Student: What surface of the target does this binder cover?

Tutor: A mostly helical patch on the large ribosomal subunit protein uL22 of Orientia tsutsugamushi, where hydrophobic side chains lie among polar and positively charged ones. The 73-residue minibinder lays two helices across it. All structures and binding changes here are computed predictions, not measurements.

Student: The target sequence is: MFEAKKSAKATLRMIKISPRKLNLITGLIRNLKVSDAIMQLKFSKKRAAVDVKKCLQSAIANAENNDGLDIDNLVVLEAIVGKGSVMKRLVPRARGKAFRIKKFFSNLYITVSEIK

And the starting binder is: SPEEEEEETLDAIDEILQYATRLYEKNGSFSVAGKSFEGMSILEFRPAFLGYLFDLADKGKDMKELLEEVKAQ

Modelled complex:
């Protein structure tokens, strides 16, 4: 019988940042202990790092609440960025012209896993 | 296209961060574009430097040109 490590997940949707830029931020935390990952996110000044930290803290809370796992024994196993919605907004202008702008959103999927 | 230019910029930022990380681990310090980083752990350096790179790119710095400067170190 295959025995899998205990893990917990969290998702945060509709983060206002491009998927590529968010992936650079999440790359900072992959494969780190959750304590080190939180530390790195604290040092980041980007607004999206707050969202990443919130998602990570949700995954940690799920690990504690559902499986009783110790925070000191968790690592960030996965931090996956998905393309979210692209909002195309029309800004009305004189003479009936419309100005199109694009707003990119991303989805974040974090999995934390027990070390041992 | 503007999307391709942004992608190239973000690819350059990623590569700069990788090179700078290796140099910082080796030397205990790193400098580029007139800014020096020292006296911090790698856990503090990486997010601080990534934020600096984002700020430079937002100000219009050519990140591909910066990558070549980093590679020359």
């Amino acid at each position: 019988m295959f025995e899998a490590k205990k893990s917990a997940k969290a998702t945060l949707r509709m983060i206002k940042i491009s998927p590529r830029k968010l992936n650079l931020i999440t790359g900072l935390i992959r494969n780190l202990k959750v304590s080190d990952a939180i530390m790195q996110l604290k040092f980041s000044k980007k607004r999206a790092a707050v969202d990443v930290k919130k998602c990570l803290q949700s995954a940690i809370a799920n690990a504690e609440n559902n499986d009783g796992l110790d925070i000191d024994n968790l690592v960030v196993l996965e931090a996956i960025v998905g393309k979210g919605s692209v909002m195309k907004r029309l800004v009305p202008r004189a003479r009936g012209k419309a100005f199109r702008i694009k707003k990119f959103f991303s989805n974040l999927y974090i999995t934390v896993s027990e070390i041992k | 296209s503007p999307e391709e230019e942004e992608e190239e910029t973000l690819d350059a930022i990623d590569e700069i961060l990788q090179y700078a990380t290796r140099l910082y681990e080796k030397n205990g310090s790193f400098s580029v574009a007139g800014k020096s980083f020292e006296g911090m752990s790698i856990l503090e350096f990486r997010p601080a430097f990534l934020g600096y790179l984002f700020d430079l790119a937002d100000k219009g710095k050519d990140m591909k040109e910066l990558l070549e400067e980093v590679k020359a170190q």

Round 1 makes two substitutions: D14H in helix 1, where the aspartate touches target L24, and L43V in helix 2, where the leucine meets target D36 and Q40. Is this predicted to strengthen or weaken binding?

Tutor: To weaken it greatly. No reliable bound arrangement emerges. Valine may be too short to replace the leucine, but the histidine could also be responsible.

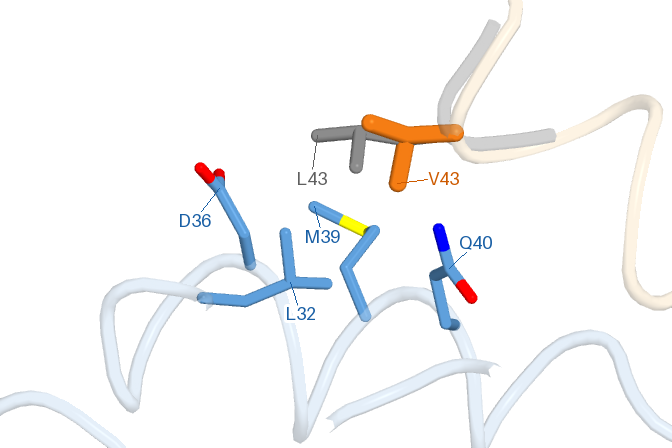
Binder L43V near target L32, D36, M39 and Q40, with the old side chain gray, the new one orange and target residues blue. These views use one predicted model apiece and draw its polar contacts as dashes; some don't hold up in repeat predictions, and the text doesn't count them.

Student: Round 2 pairs E3Y with D14L in helix 1. E3 has no stable target contact, while D14 rests on target L24. Worth it?

Tutor: Probably not; binding is predicted to fall sharply. The binder cannot be placed with confidence. Removing two acidic residues may reduce its attraction to this basic surface.

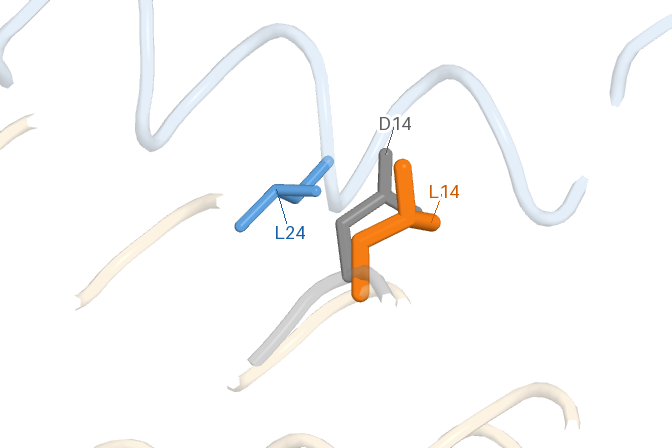
Binder D14L beside target L24.

Student: Round 3 is P47A, at a helix 2 proline touching target Q40, F43 and S44. How does it fare against the template, our best design so far?

Tutor: It is predicted to fare worse. Alanine keeps only the F43 contact, although binder L43 gains a backbone hydrogen bond to target Q40. The proline ring probably fills this spot better than a methyl group.

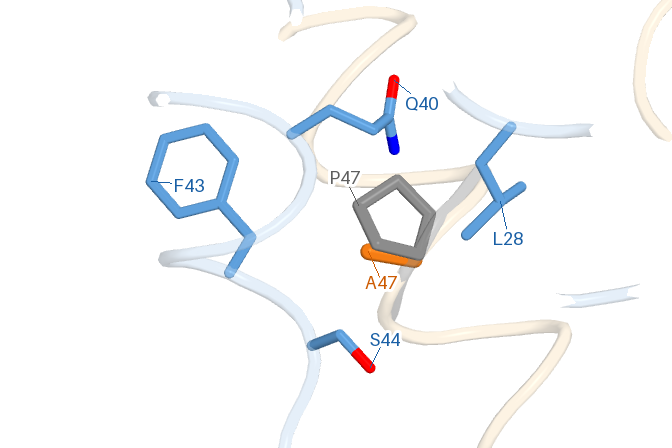
Binder P47A near target Q40, F43 and S44.

Student: Round 4 combines L43I and E44Q. The leucine lies against target D36 and Q40, the glutamate against target F43. Does this make a weaker binder?

Tutor: Yes, weaker in the prediction. Both new residues keep the same partners, so the contacts don't explain the loss.

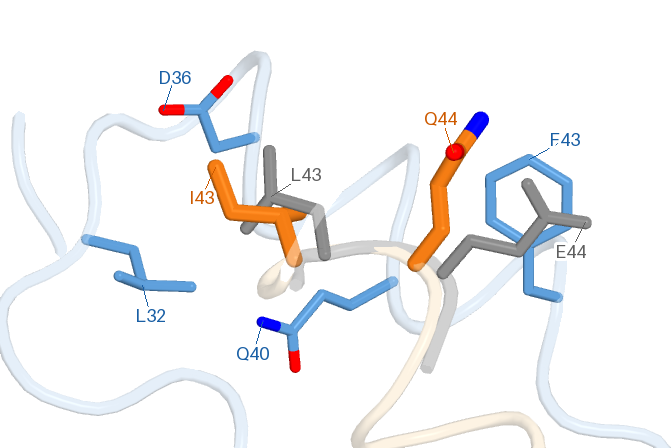
Binder L43I and E44Q near target D36, Q40 and F43.

Student: Round 5 brings P47D and F54Y, both in helix 2. The proline meets target Q40, F43 and S44, and the phenylalanine meets target K21, L24 and K46. Do they strengthen or weaken the complex?

Tutor: They weaken the modelled complex severely, leaving no dependable placement. Burying either a charge or a hydroxyl could be costly, and the two effects can't be separated.

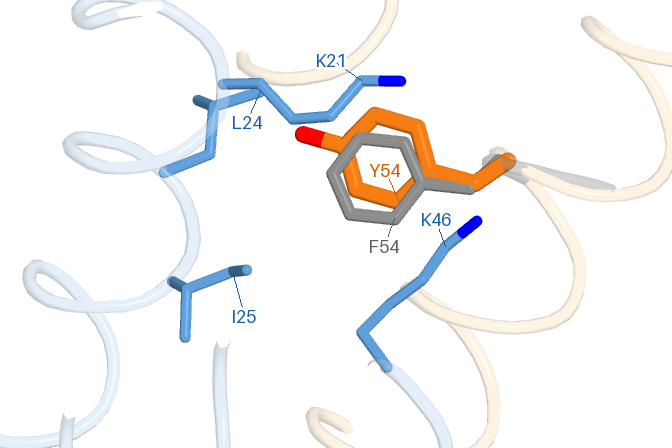
Binder F54Y, laid onto the earlier design's pose, near target K21, L24, I25 and K46.

Student: Round 6 is R46V, at a helix 2 arginine leaning on target L28. Is it predicted to strengthen or weaken binding?

Tutor: To weaken it greatly, and the binder's position becomes uncertain. Arginine's long hydrocarbon stem may cover the leucine in a way that short, branched valine cannot.

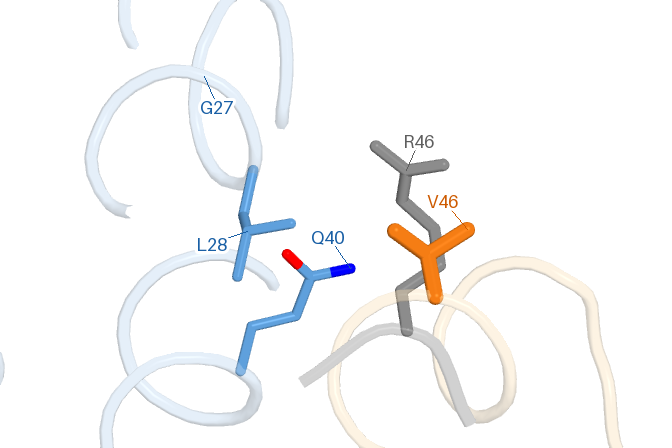
Binder R46V near target G27, L28 and Q40.

Student: Round 7 joins D14L, at the contact with target L24, to L43I, at the contact with target D36 and Q40. Is that worthwhile?

Tutor: Probably not; binding is expected to fall. Binder L14 still touches target L24, but binder L10 no longer does. I43 loses target D36, while keeping Q40 and forming a backbone hydrogen bond to it. The lost packing may outweigh that bond.

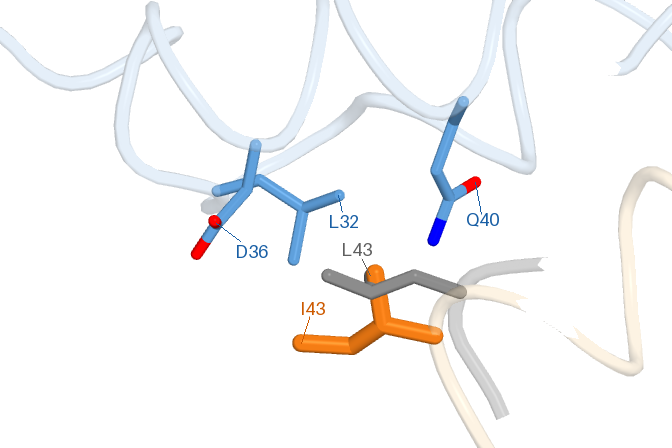
Binder L43I near target L32, D36 and Q40.

Student: Round 8 has E44V and P47T. Both old residues touch target F43, and the proline also reaches Q40 and S44. How does this compare with the template?

Tutor: Its predicted binding is worse. V44 stays on target F43, while T47 loses it, keeps Q40 and S44, and hydrogen-bonds to Q40. Binder L43 adds a backbone bond to Q40, binder L50 and F54 reach target I25, and binder L10 leaves target L24. Such mixed changes give no clear cause.

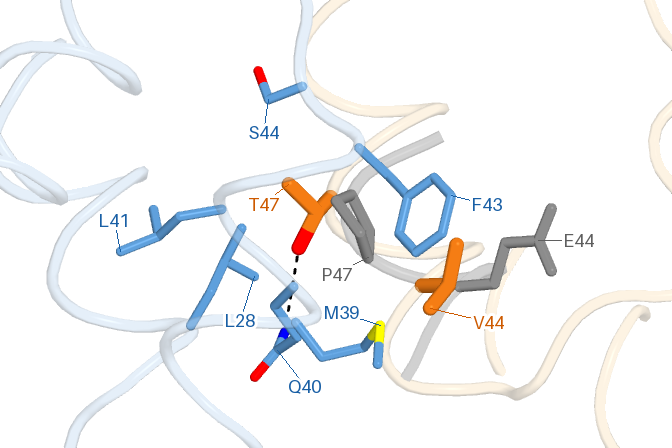
Binder P47T and E44V near target Q40, F43 and S44.

Student: Round 9 is E6Q, at a helix 1 glutamate that only grazes target S18. Does it weaken the binder?

Tutor: No, predicted binding is about the same, and the template stays. Glutamine makes no lasting contact, which suggests this charge matters little here.

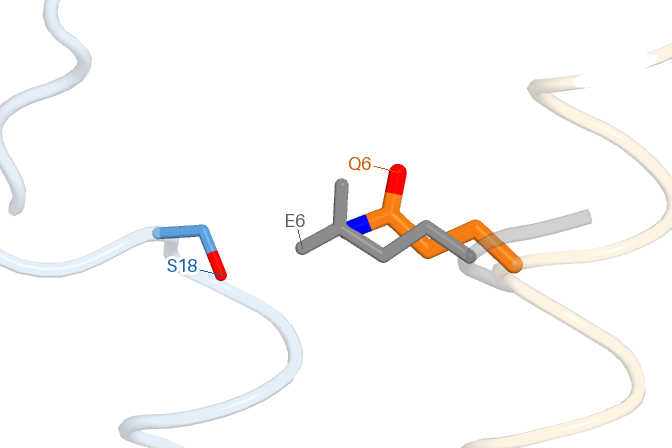
Binder E6Q near target S18.

Student: Round 10 makes A48L and G51F in helix 2, where neither old residue steadily touches the target. Does that strengthen or weaken the complex?

Tutor: It strengthens the predicted complex, and both substitutions enter the template. L48 makes no steady contact, but F51 settles against target I25, S44, K46 and A49. Binder L50 and F54 gain target I25, and binder D55 forms a salt bridge with target K46. Meanwhile, binder P47 loses target F43 and S44, and F54 loses target K46. The new ring plausibly fills space that glycine left empty, though neither substitution is tested alone.

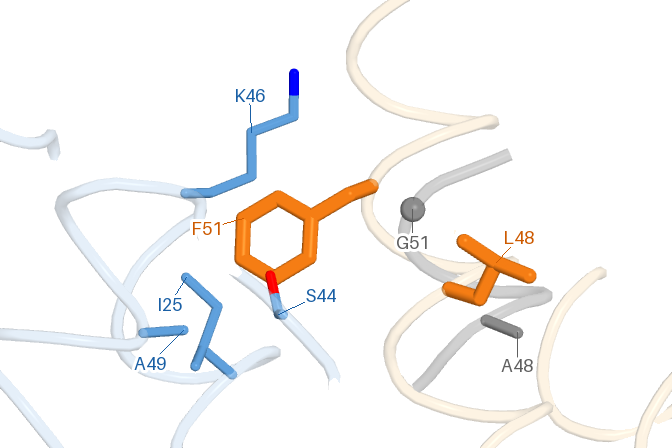
Binder G51F and A48L, with target I25, S44, K46 and A49.

Student: Round 11 pairs I13Y, at a helix 1 residue brushing target L24, with R46W, at the contact with target L28. Is stronger or weaker binding predicted?

Tutor: Much weaker, with no trustworthy bound structure. Either bulky ring might crowd the interface.

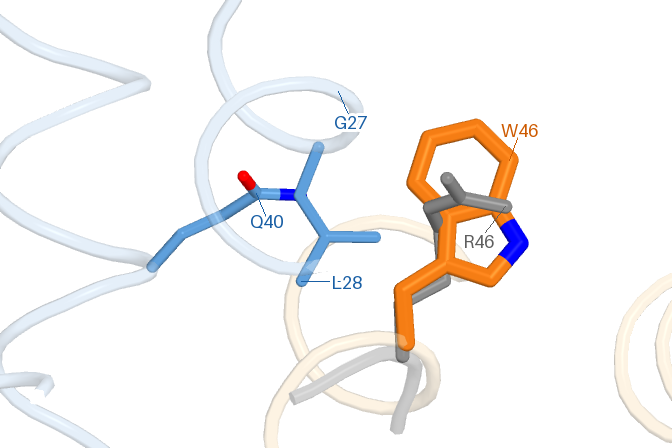
Binder R46W near target G27, L28 and Q40.

Student: Round 12 is L43I alone, replacing the leucine against target D36 and Q40. Worth making?

Tutor: Probably not; a large drop in binding is predicted. Isoleucine only skims Q40, and the salt bridge from binder D55 to target K46 disappears. Leucine and isoleucine are the same size, so shape is the likely issue: branching next to the backbone seems to suit this site poorly.

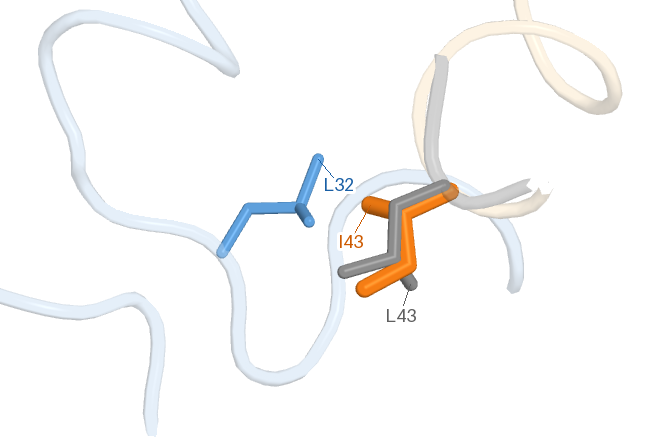
Binder L43I near target L32, with the old binder laid onto the new pose.

Student: Round 13 is D55W, at the helix 2 aspartate paired with target K46. How does it fare against the template?

Tutor: Worse, by prediction. Tryptophan finds no stable partner, so it apparently gives up a charge attraction and gains no packing in return.

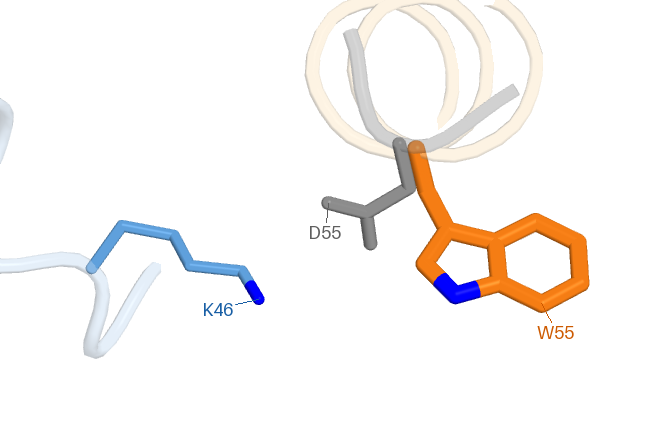
Binder D55W near target K46.

Student: Round 14 is I13V, where the isoleucine lightly touches target L24. Does this make a weaker binder?

Tutor: No, it is predicted to make a stronger one, and V13 joins the template. Valine touches L24 just as lightly, and binder D55 loses its salt bridge to target K46. The contacts don't account for the gain, but they suggest that bridge is dispensable.

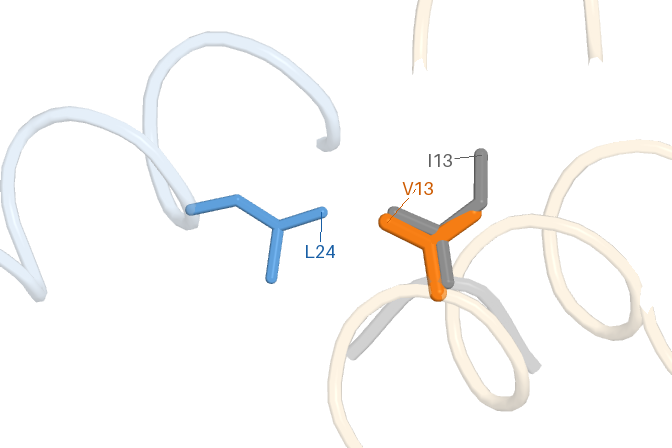
Binder I13V beside target L24.

Student: Round 15 combines L17V, at a helix 1 leucine just reaching target L28, with L43A, whose leucine now lies against target D36, M39 and Q40. Does the complex get stronger or weaker?

Tutor: Far weaker, as modelled. V17 has no steady contact and A43 only brushes Q40, although binder D55 regains its bridge to target K46. Shortening the leucines probably removes more than the bridge restores.

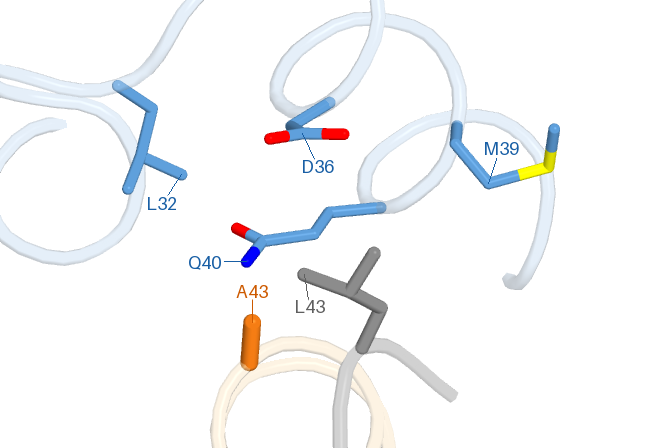
Binder L43A near target L32, D36, M39 and Q40.

Student: Round 16 is E44D, where the glutamate rests on target F43. Is it predicted to strengthen or weaken binding?

Tutor: To weaken it markedly. Aspartate makes no steady target contact here. The charge is unchanged, so the cause may be its shorter reach or its lower tendency to form a helix.

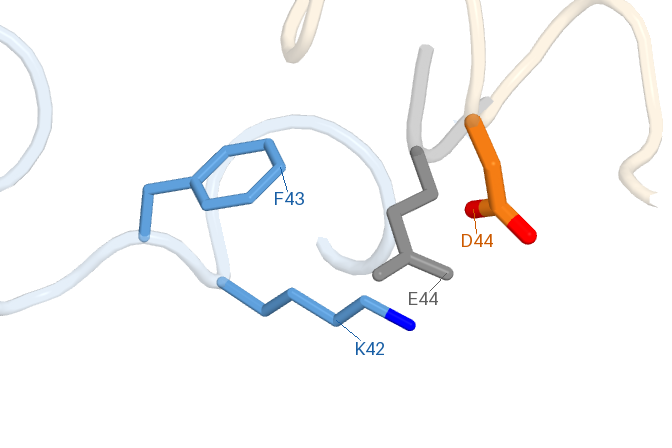
Binder E44D near target K42 and F43.

Student: Round 17 is L43Q, again at the leucine on target D36, M39 and Q40. Is it worth it?

Tutor: Probably not; binding is predicted to decline. Glutamine keeps only Q40. Its polar tip seems a poor replacement for leucine's forked, hydrophobic end.

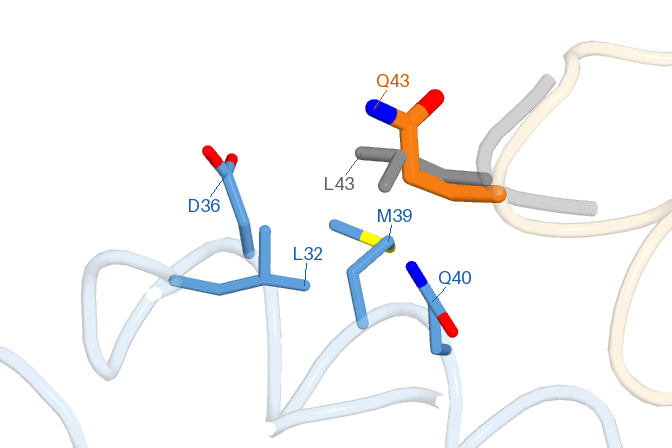
Binder L43Q near target L32, D36, M39 and Q40.

Student: Round 18 puts L43Q and E44D together, at the contacts with target D36, M39 and Q40 and with target F43, respectively. How does the pair compare with the template?

Tutor: It is predicted to fare far worse. Q43 is left with a backbone hydrogen bond to target Q40. D44 does touch target F43 this time, so losing that contact is unlikely to be the whole explanation for aspartate's poor showing.

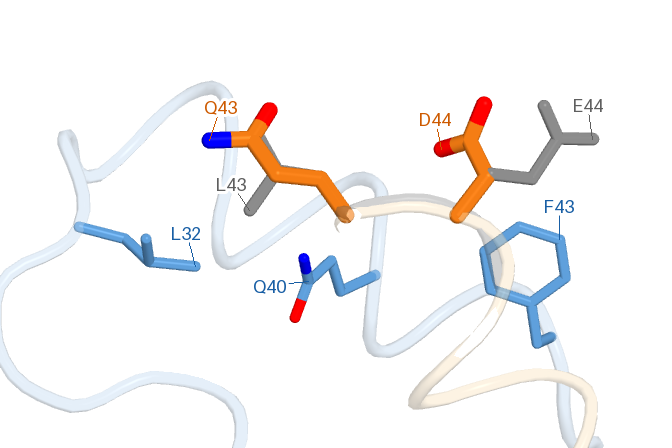
Binder L43Q and E44D near target L32, Q40 and F43, with the old binder laid onto the new pose.

Student: Which design comes out best overall?

Tutor: The round 14 template, carrying I13V, A48L and G51F. Its predicted binding is far better than the starting design's, and its interface is modelled with confidence.

Its sequence is: SPEEEEEETLDAVDEILQYATRLYEKNGSFSVAGKSFEGMSILEFRPLFLFYLFDLADKGKDMKELLEEVKAQ

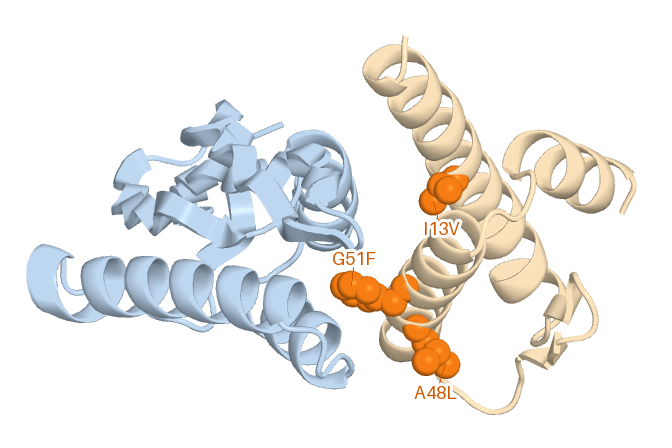
The whole final complex, with the target pale blue, the binder pale orange and the side chains that differ from the start as orange spheres.

Student: So what does this target want from a binder?

Tutor: The predictions favor hydrophobic cover over target L24, I25 and L28, supplied by binder L10, L50 and F54. They also favor phenylalanine at binder position 51, reaching target I25, S44, K46 and A49, at least when L48 accompanies it. Valine is preferred to isoleucine at position 13, for reasons the contacts leave open.

Around that center, acidic binder residues meet basic target ones: E3 pairs with K102, D11 with R20 and D58 with K21. None of those pairs is tested in isolation.

Along helix 2, exact shape seems to matter. The predictions favor leucine at 43 against target D36, M39 and Q40, glutamate at 44 against target F43, arginine at 46 over target L28, and proline at 47 against target Q40. They argue against shortening these side chains or introducing a branch next to the backbone, since even the conservative L43I and E44D bring large predicted losses. Variants with large aromatics at binder positions 13 and 46 together, or at 55, are also disfavored, as is every tested variant that replaces D14, although it is never changed alone.